Interviewer: The target is single-stranded DNA-binding protein from Gammaproteobacteria: MSRGMNEVRIVGNVGNDPEIKTLDGGQKLVNFSVATSDSWLDKETNERKEVTEWHRITLFGKSAEIAEKYVKKGTLVLIEGQLKTRKYNDNGTERYALGISVPPQGFQILSGGRKAEQSEPPQQS

The starting minibinder is: GRNYNFSVKDLIDVVEMQGIPMKDKNGNLSEPSQRFRAFAEKEMKKGKSLEEFLLLVHQKLAEEIAGDEPKEDFAEDFKEDFLEIFEAAQ

A model of the two together, with the target as the first chain:
């Protein structure tokens, strides 16, 4: 256990089909982004405002195998884990990679196969 | 020697999947990544234990790409991730 508390809990929709890598030994790695949004009515303009935050998720092991089979753009997931920030040097410039470390029990599919939400009706003729 | 169940390409793939770019804009390995690859390929032929090998190559990775943070912390973090992936396949 850590000294202090570092916990992340996210429920949201997957924003893109997962990136899947299979290592030479057969192990799976899976990346996808999860969207969370806040919305409110702006009292000054009487308009609906929305802010979306994207969370990068990387899964390994059994969670990655499950995600490969069942996660698509639009899938609703629960993520529980810990924040990790890694600094790295990119040609003399410090940059940051923010991630979430997700243990095996910290990944759940709540609803499968849903497409990303659209805010407008399809345009048809 | 030792027969690892992964390649140096797998090490690079794990780092990239964690959000740290190992390639330049053209899709070629960056110069720091090329030095890491060369070091890891050489160390892989020496037949060290898995834990010794992973420690050495992730320390080299930290030397090549870690910013101002202590390289031991950087290397340990990636080593633990890779051990989890590798051992989960057992």
């Amino acid at each position: 256990m850590s000294r202090g508390m570092n916990e992340v809990r996210i429920v949201g929709n997957v924003g893109n089909d997962p990136e899947i890598k299979t290592l030479d030994g057969g192990q799976k790695l899976v990346n996808f982004s999860v969207a969370t949004s806040d919305s409110w009515l702006d009292k000054e303009t009487n308009e609906r405002k929305e802010v979306t935050e994207w969370h990068r998720i990387t899964l390994f092991g059994k969670s990655a195998e499950i995600a490969e089979k069942y996660v698509k753009k639009g899938t609703l997931v629960l993520i529980e884990g810990q924040l990790k920030t890694r600094k790295y040097n990119d040609n003399g410039t410090e940059r940051y990679a923010l991630g979430i470390s997700v243990p095996p029990q910290g990944f759940q599919i709540l609803s499968g196969g849903r497409k990303a939400e659209q805010s407008e009706p399809p345009q048809q003729s | 020697g030792r027969n690892y169940n992964f390649s140096v390409k797998d090490l690079i793939d794990v780092v990239e999947m964690q959000g740290i770019p190992m390639k330049d804009k053209n899709g070629n390995l960056s110069e720091p990544s090329q030095r890491f690859r060369a070091f890891a390929e050489k160390e892989m032929k020496k037949g060290k234990s898995l834990e010794e090998f992973l420690l050495l190559v992730h320390q080299k990775l930290a030397e090549e790409i870690a910013g101002d943070e202590p390289k031991e912390d950087f290397a340990e973090d990636f080593k633990e991730d890779f051990l989890e992936i590798f051992e989960a396949a057992q």

Designer: All structures and outcomes here are a model's predictions, unverified by measurement.

Interviewer: What do the binder mutations D13E and F74M do?

Designer: They are predicted to be strongly deleterious. In the parent, the best design so far, Asp13 on helix 1 forms a salt bridge with target Lys21, and Phe74 on helix 4 grazes target Lys87. The candidate has no reliable placement, and neither mutation can be singled out.

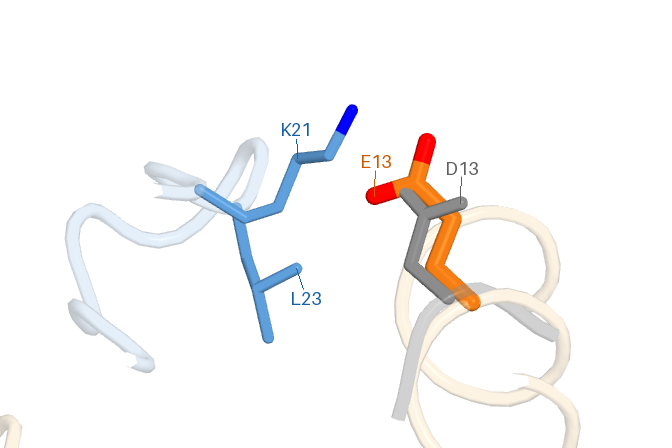
D13E beside target Lys21 and Leu23, with the old side chain gray, the new one orange and target residues blue. In every panel, a dashed line is a polar contact in that particular model; only those that persist from model to model count as bonds in the text.

Interviewer: What about I20W?

Designer: That is predicted to be deleterious. The binder's loop residue Ile20 rests against target Arg86 and Tyr88. With tryptophan the docking becomes uncertain, perhaps because its rings fit poorly there.

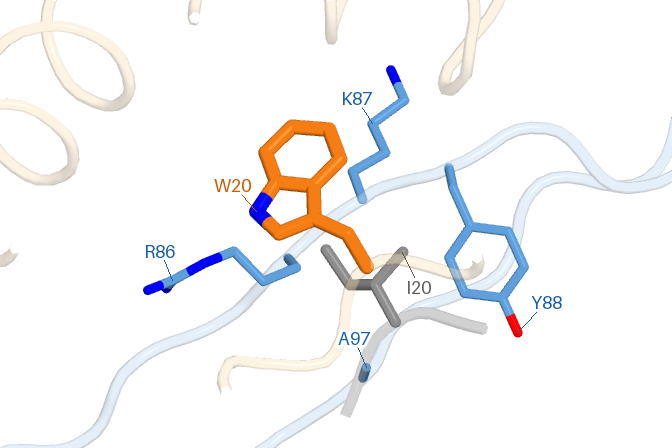
I20W near target Arg86, Tyr88 and Ala97.

Interviewer: And M17Q with A89Y?

Designer: The prediction is strongly deleterious. Binder Met17, on helix 1, lies across target Glu19, Lys21, Leu29, Val30 and Asn31, while Ala89 meets target Gln27. No clear arrangement survives; either glutamine's polarity or tyrosine's bulk could be responsible.

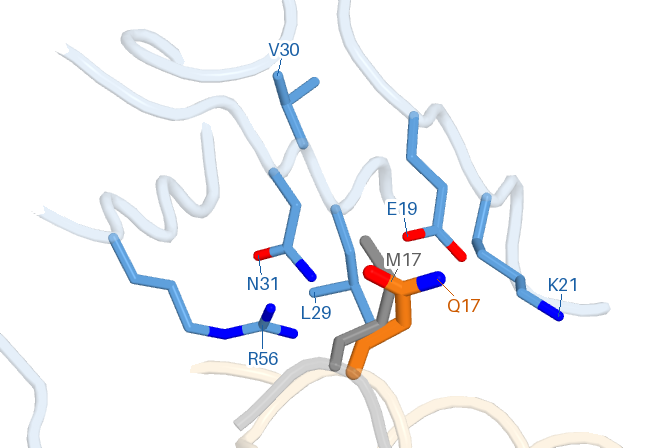
M17Q overlaid on the parent's pose, near target Lys21, Leu29 and Asn31.

Interviewer: How does I20M fare?

Designer: It is predicted to be deleterious, leaving the binding mode unresolved. Since methionine and tryptophan are both hydrophobic, target Arg86 and Tyr88 may prefer isoleucine's compact, branched shape.

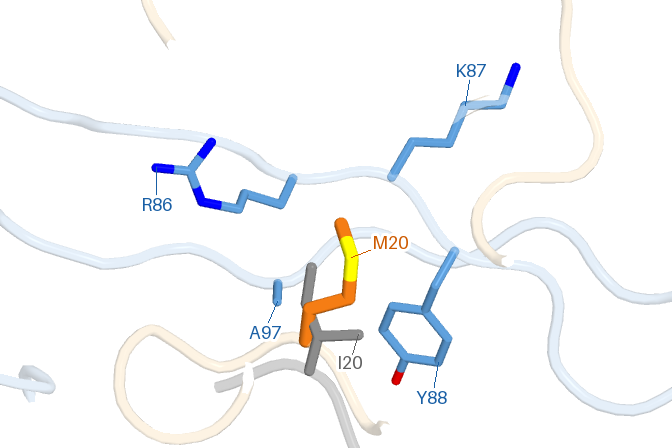
I20M near target Arg86, Tyr88 and Ala97.

Interviewer: What about E16P with A66S?

Designer: This pair comes out strongly deleterious, with no dependable docking. Binder Glu16 only brushes target Arg56, and the loop's Ala66 skims target Lys87 through Asn89. Proline may disrupt helix 1, though its effect isn't isolated.

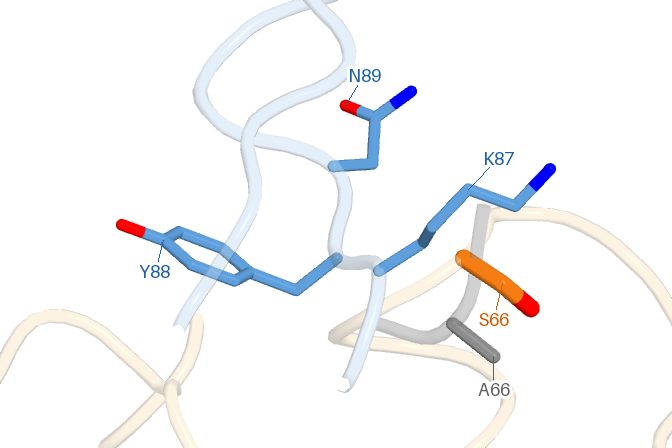
A66S overlaid on the parent's pose, near target Lys87, Tyr88 and Asn89.

Interviewer: And I85M?

Designer: It is predicted to be neutral, so the parent stays. From helix 4, methionine still covers target Leu29 and Phe60, trading Gln27 for Leu23. This hydrophobic patch seems to accept either side chain.

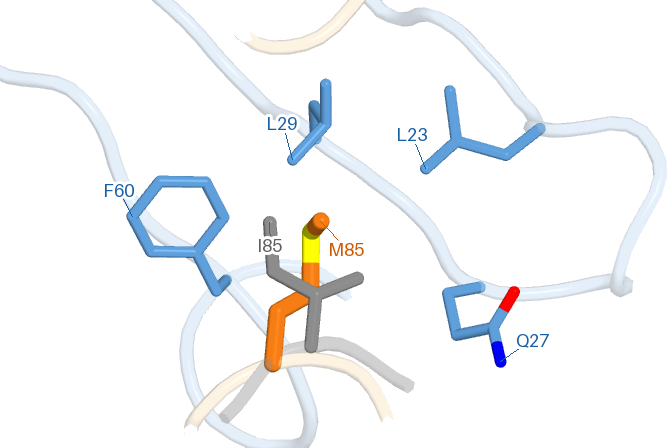
I85M with target Leu23, Gln27, Leu29 and Phe60.

Interviewer: What happens with G19Y and F78D?

Designer: A strongly deleterious effect is predicted, and the complex is poorly defined. Binder Gly19 sits in a loop near target Arg56, Tyr88 and Ala97, and Phe78 leans on target Arg86. Tyrosine may crowd the loop, while aspartate, despite complementing arginine's charge, sacrifices an aromatic face.

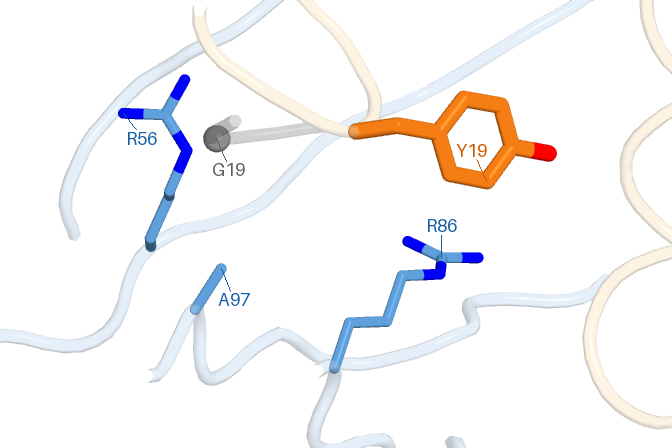
G19Y overlaid on the parent's pose, near target Arg56, Arg86 and Ala97.

Interviewer: How about E84Q with A88I?

Designer: They come out neutral and aren't kept. Both lie on helix 4, at the interface's edge. Binder Glu84 grazes target Pro104, and glutamine also skims Phe60 and Pro103. Position 88 loses a faint contact with target Gly61.

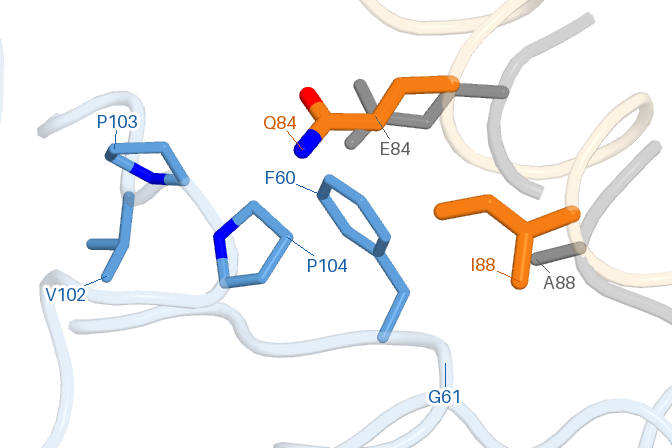
E84Q and A88I near target Phe60, Gly61 and Pro104.

Interviewer: And D10E?

Designer: It is predicted to be strongly deleterious. Binder Asp10, on helix 1, nestles against target Leu23 and Asp24, hydrogen bonding to the latter's backbone. Glutamate keeps the charge but yields no convincing placement, suggesting that length matters.

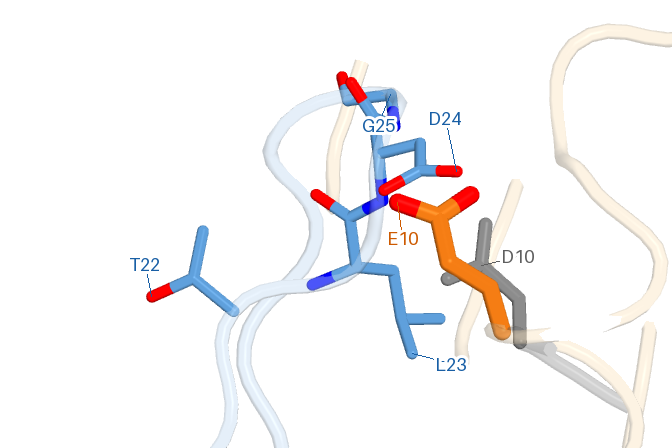
D10E overlaid on the parent's pose, near target Leu23, Asp24 and Gly25.

Interviewer: What does M17L do?

Designer: The prediction is deleterious, with docking left uncertain. Leucine is hydrophobic too, but may lack methionine's reach across the target strands bearing Lys21 and Leu29.

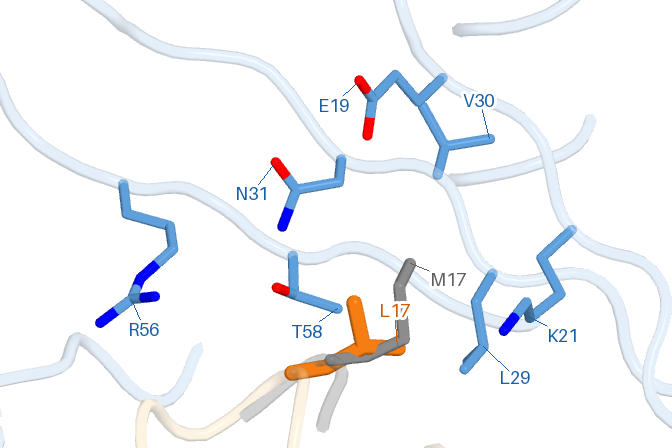
M17L near target Lys21, Leu29 and Asn31.

Interviewer: And D13S with A89V?

Designer: Together they are predicted to be deleterious, with no settled orientation. Serine cannot form the salt bridge to target Lys21, and valine adds bulk by target Gln27. Either could matter.

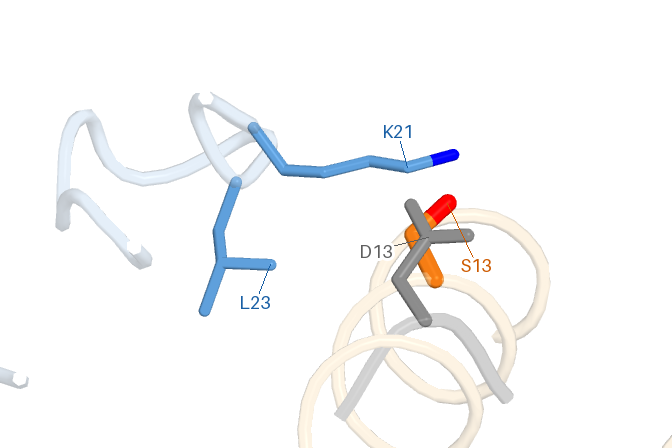
D13S overlaid on the parent's pose, near target Lys21 and Leu23.

Interviewer: What about M17S with Q18L?

Designer: This candidate comes out deleterious and cannot be placed reliably. Serine removes most of position 17's packing surface, while leucine removes a polar group near target Arg56, Phe60 and Arg86. Their effects can't be separated.

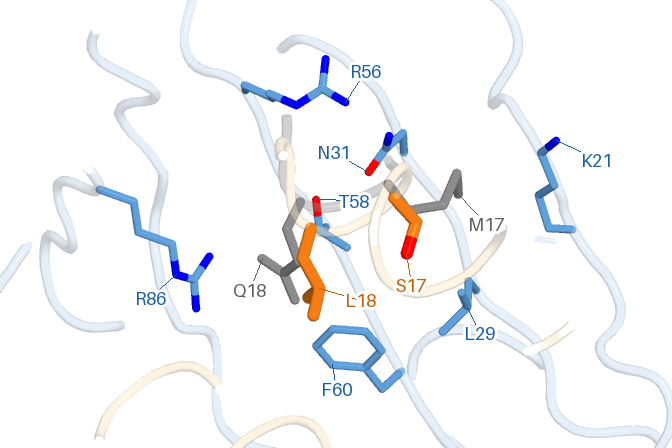
M17S and Q18L overlaid on the parent's pose, near target Leu29, Phe60 and Arg86.

Interviewer: How do M17F and D77S fare?

Designer: They are predicted to be strongly beneficial, and this candidate becomes the parent. Binder Phe17 keeps methionine's packing partners and adds target Thr58, though its backbone hydrogen bond to that residue goes. A broad ring plausibly suits these strands. On helix 4, Ser77 exchanges salt bridges with target Lys84 and Arg86 for hydrogen bonds to Arg86. Binder Ile20 also gains target Ala97. Neither mutation can claim the credit alone.

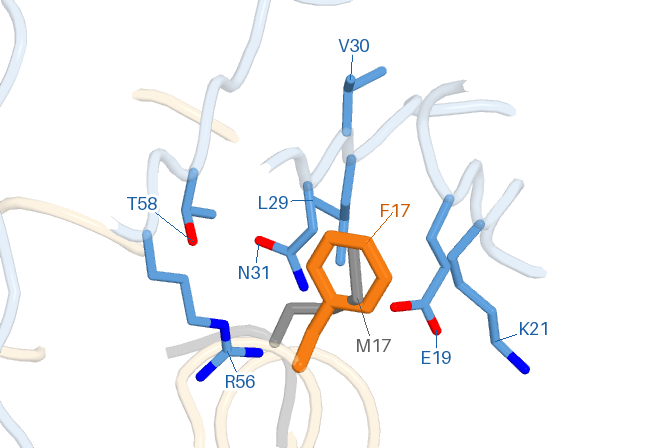
M17F near target Lys21, Leu29, Asn31 and Thr58.

Interviewer: And I85V?

Designer: That is predicted to be deleterious. Valine meets the same target residues, Gln27, Leu29 and Phe60, so no lost partner explains it. Being smaller than isoleucine or methionine, it may fill the patch less well.

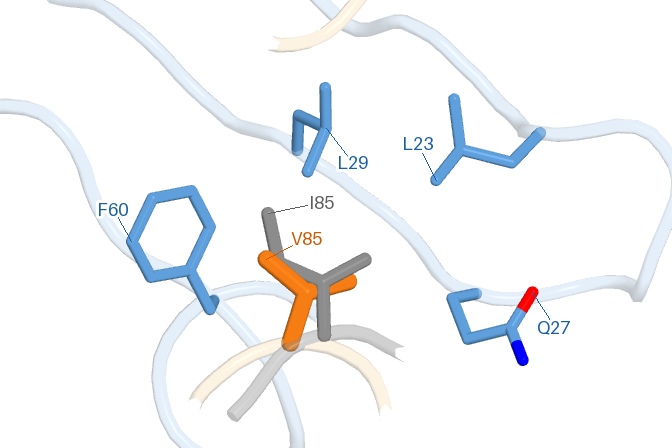
I85V with target Gln27, Leu29 and Phe60.

Interviewer: What about E69Q with F86K?

Designer: The pair is predicted to be strongly deleterious. The binder's loop residue Gln69 gains a hydrogen bond to target Lys87's backbone. But Phe86 covers target Leu23 and Gln27, whereas lysine merely grazes Gln27, and binder Ile85 loses target Leu29. Lost hydrophobic packing may outweigh the new bond.

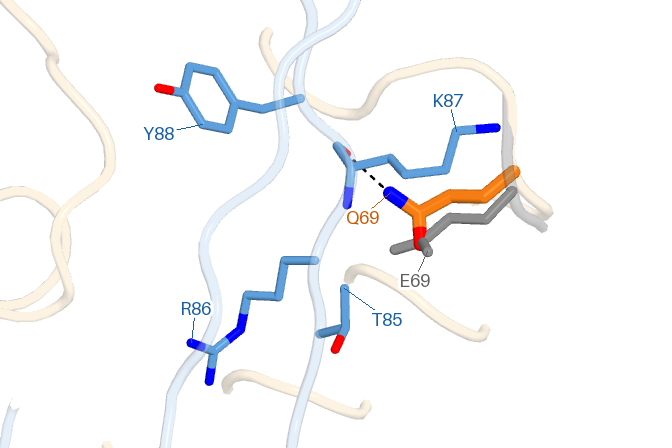
E69Q near target Arg86, Lys87 and Tyr88.

Interviewer: And F17A with D73E?

Designer: Strongly deleterious is the prediction. Of the ring's packing partners, alanine retains only target Leu29, and binder Ile20, Gly67 and Ile85 lose contacts too. Position 73 has no lasting target contact either way, so the missing ring is the likelier cause.

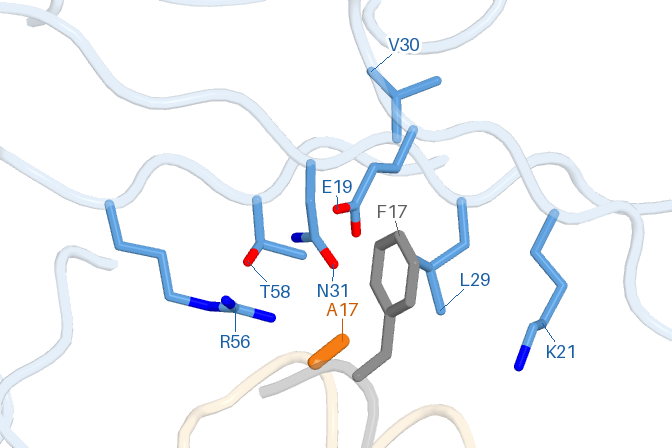
F17A near target Lys21, Leu29 and Thr58.

Interviewer: What do N5P and Q59E do?

Designer: They are predicted to be beneficial, and both carry forward. The contacts hardly explain it: position 5 goes from brushing target Gly25 and Gln27 to Gly25 alone, and position 59, on helix 3, stays off the interface. Binder Glu69 gains a hydrogen bond to target Lys87's backbone. Proline might stiffen its own loop.

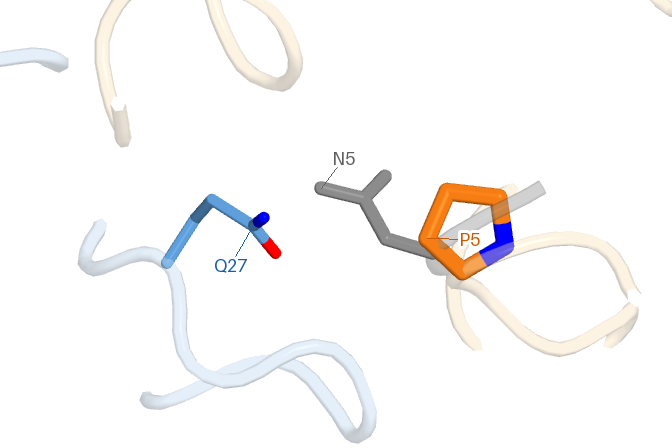
N5P near target Gln27.

Interviewer: How about H58A?

Designer: It comes out beneficial and joins the parent. Neither side chain at this helix 3 position steadily touches the target, so the effect is presumably indirect. Binder Gln18 and Asp81 now settle against target Phe60, while Ser7 and Val14 lose packing with target Asp24 and Leu23, respectively.

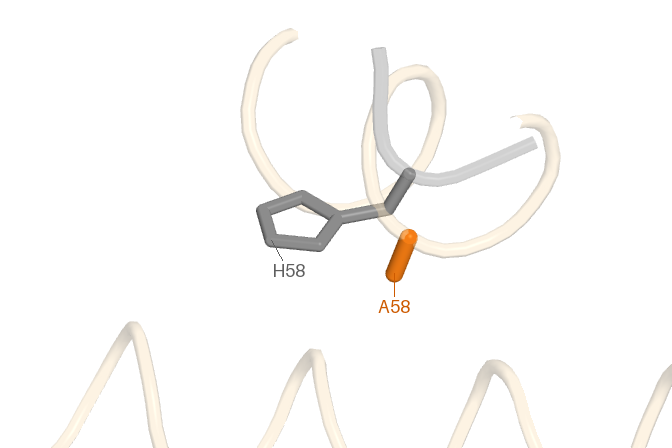
H58A, with no target residue close enough to draw.

Interviewer: And Q18A with A66D?

Designer: They are predicted to be strongly deleterious. Binder Gln18 lies against target Phe60 and hydrogen bonds to Lys84 and Arg86; alanine gives all that up. Position 66 remains peripheral, but nearby Asp68 loses its backbone hydrogen bond to target Glu94, so both mutations may contribute.

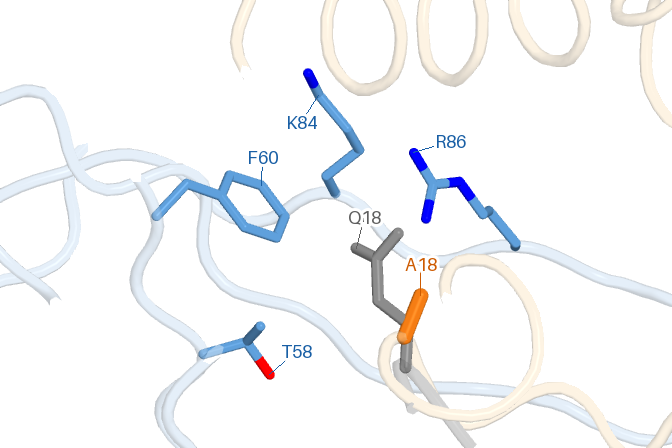
Q18A near target Phe60, Lys84 and Arg86.

Interviewer: Which design is best overall?

Designer: The one carrying N5P, M17F, H58A, Q59E and D77S, a set predicted to be strongly beneficial relative to the start: GRNYPFSVKDLIDVVEFQGIPMKDKNGNLSEPSQRFRAFAEKEMKKGKSLEEFLLLVAEKLAEEIAGDEPKEDFAESFKEDFLEIFEAAQ

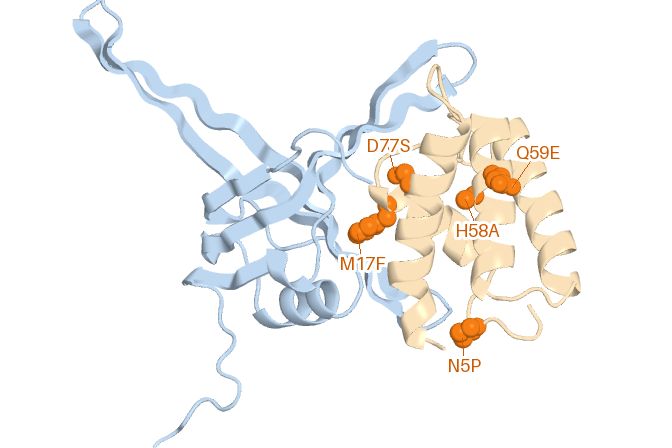
The final complex, with the target pale blue, the binder pale orange and mutated side chains as orange spheres.

Interviewer: What does this target want from a binder?

Designer: On helix 1, the predictions favor a broad hydrophobic side chain at 17, phenylalanine in the best design, lying across the target strands. Around it go a short Asp10 for the target's Asp24 loop, Asp13 for target Lys21, and a polar Gln18 for target Lys84 and Arg86.

In the binder's loops, they favor branched Ile20 against target Arg86 and Tyr88, with backbone hydrogen bonds from positions 65 to 68 reaching target Lys87, Asn89 and Glu94. On helix 4, Phe74, Ser77, Phe78 and Asp81 surround target Arg86 with rings, hydrogen bonds and a salt bridge, while sizeable hydrophobic residues at 85 and 86 cover target Leu23, Leu29 and Phe60.

The predictions argue against glutamate at 10, leucine at 17, tryptophan or methionine at 20, and valine at 85. Paired mutations also caution, less directly, against small or polar residues at 17, replacing Asp13 or Gln18, and putting charges at 78 or 86.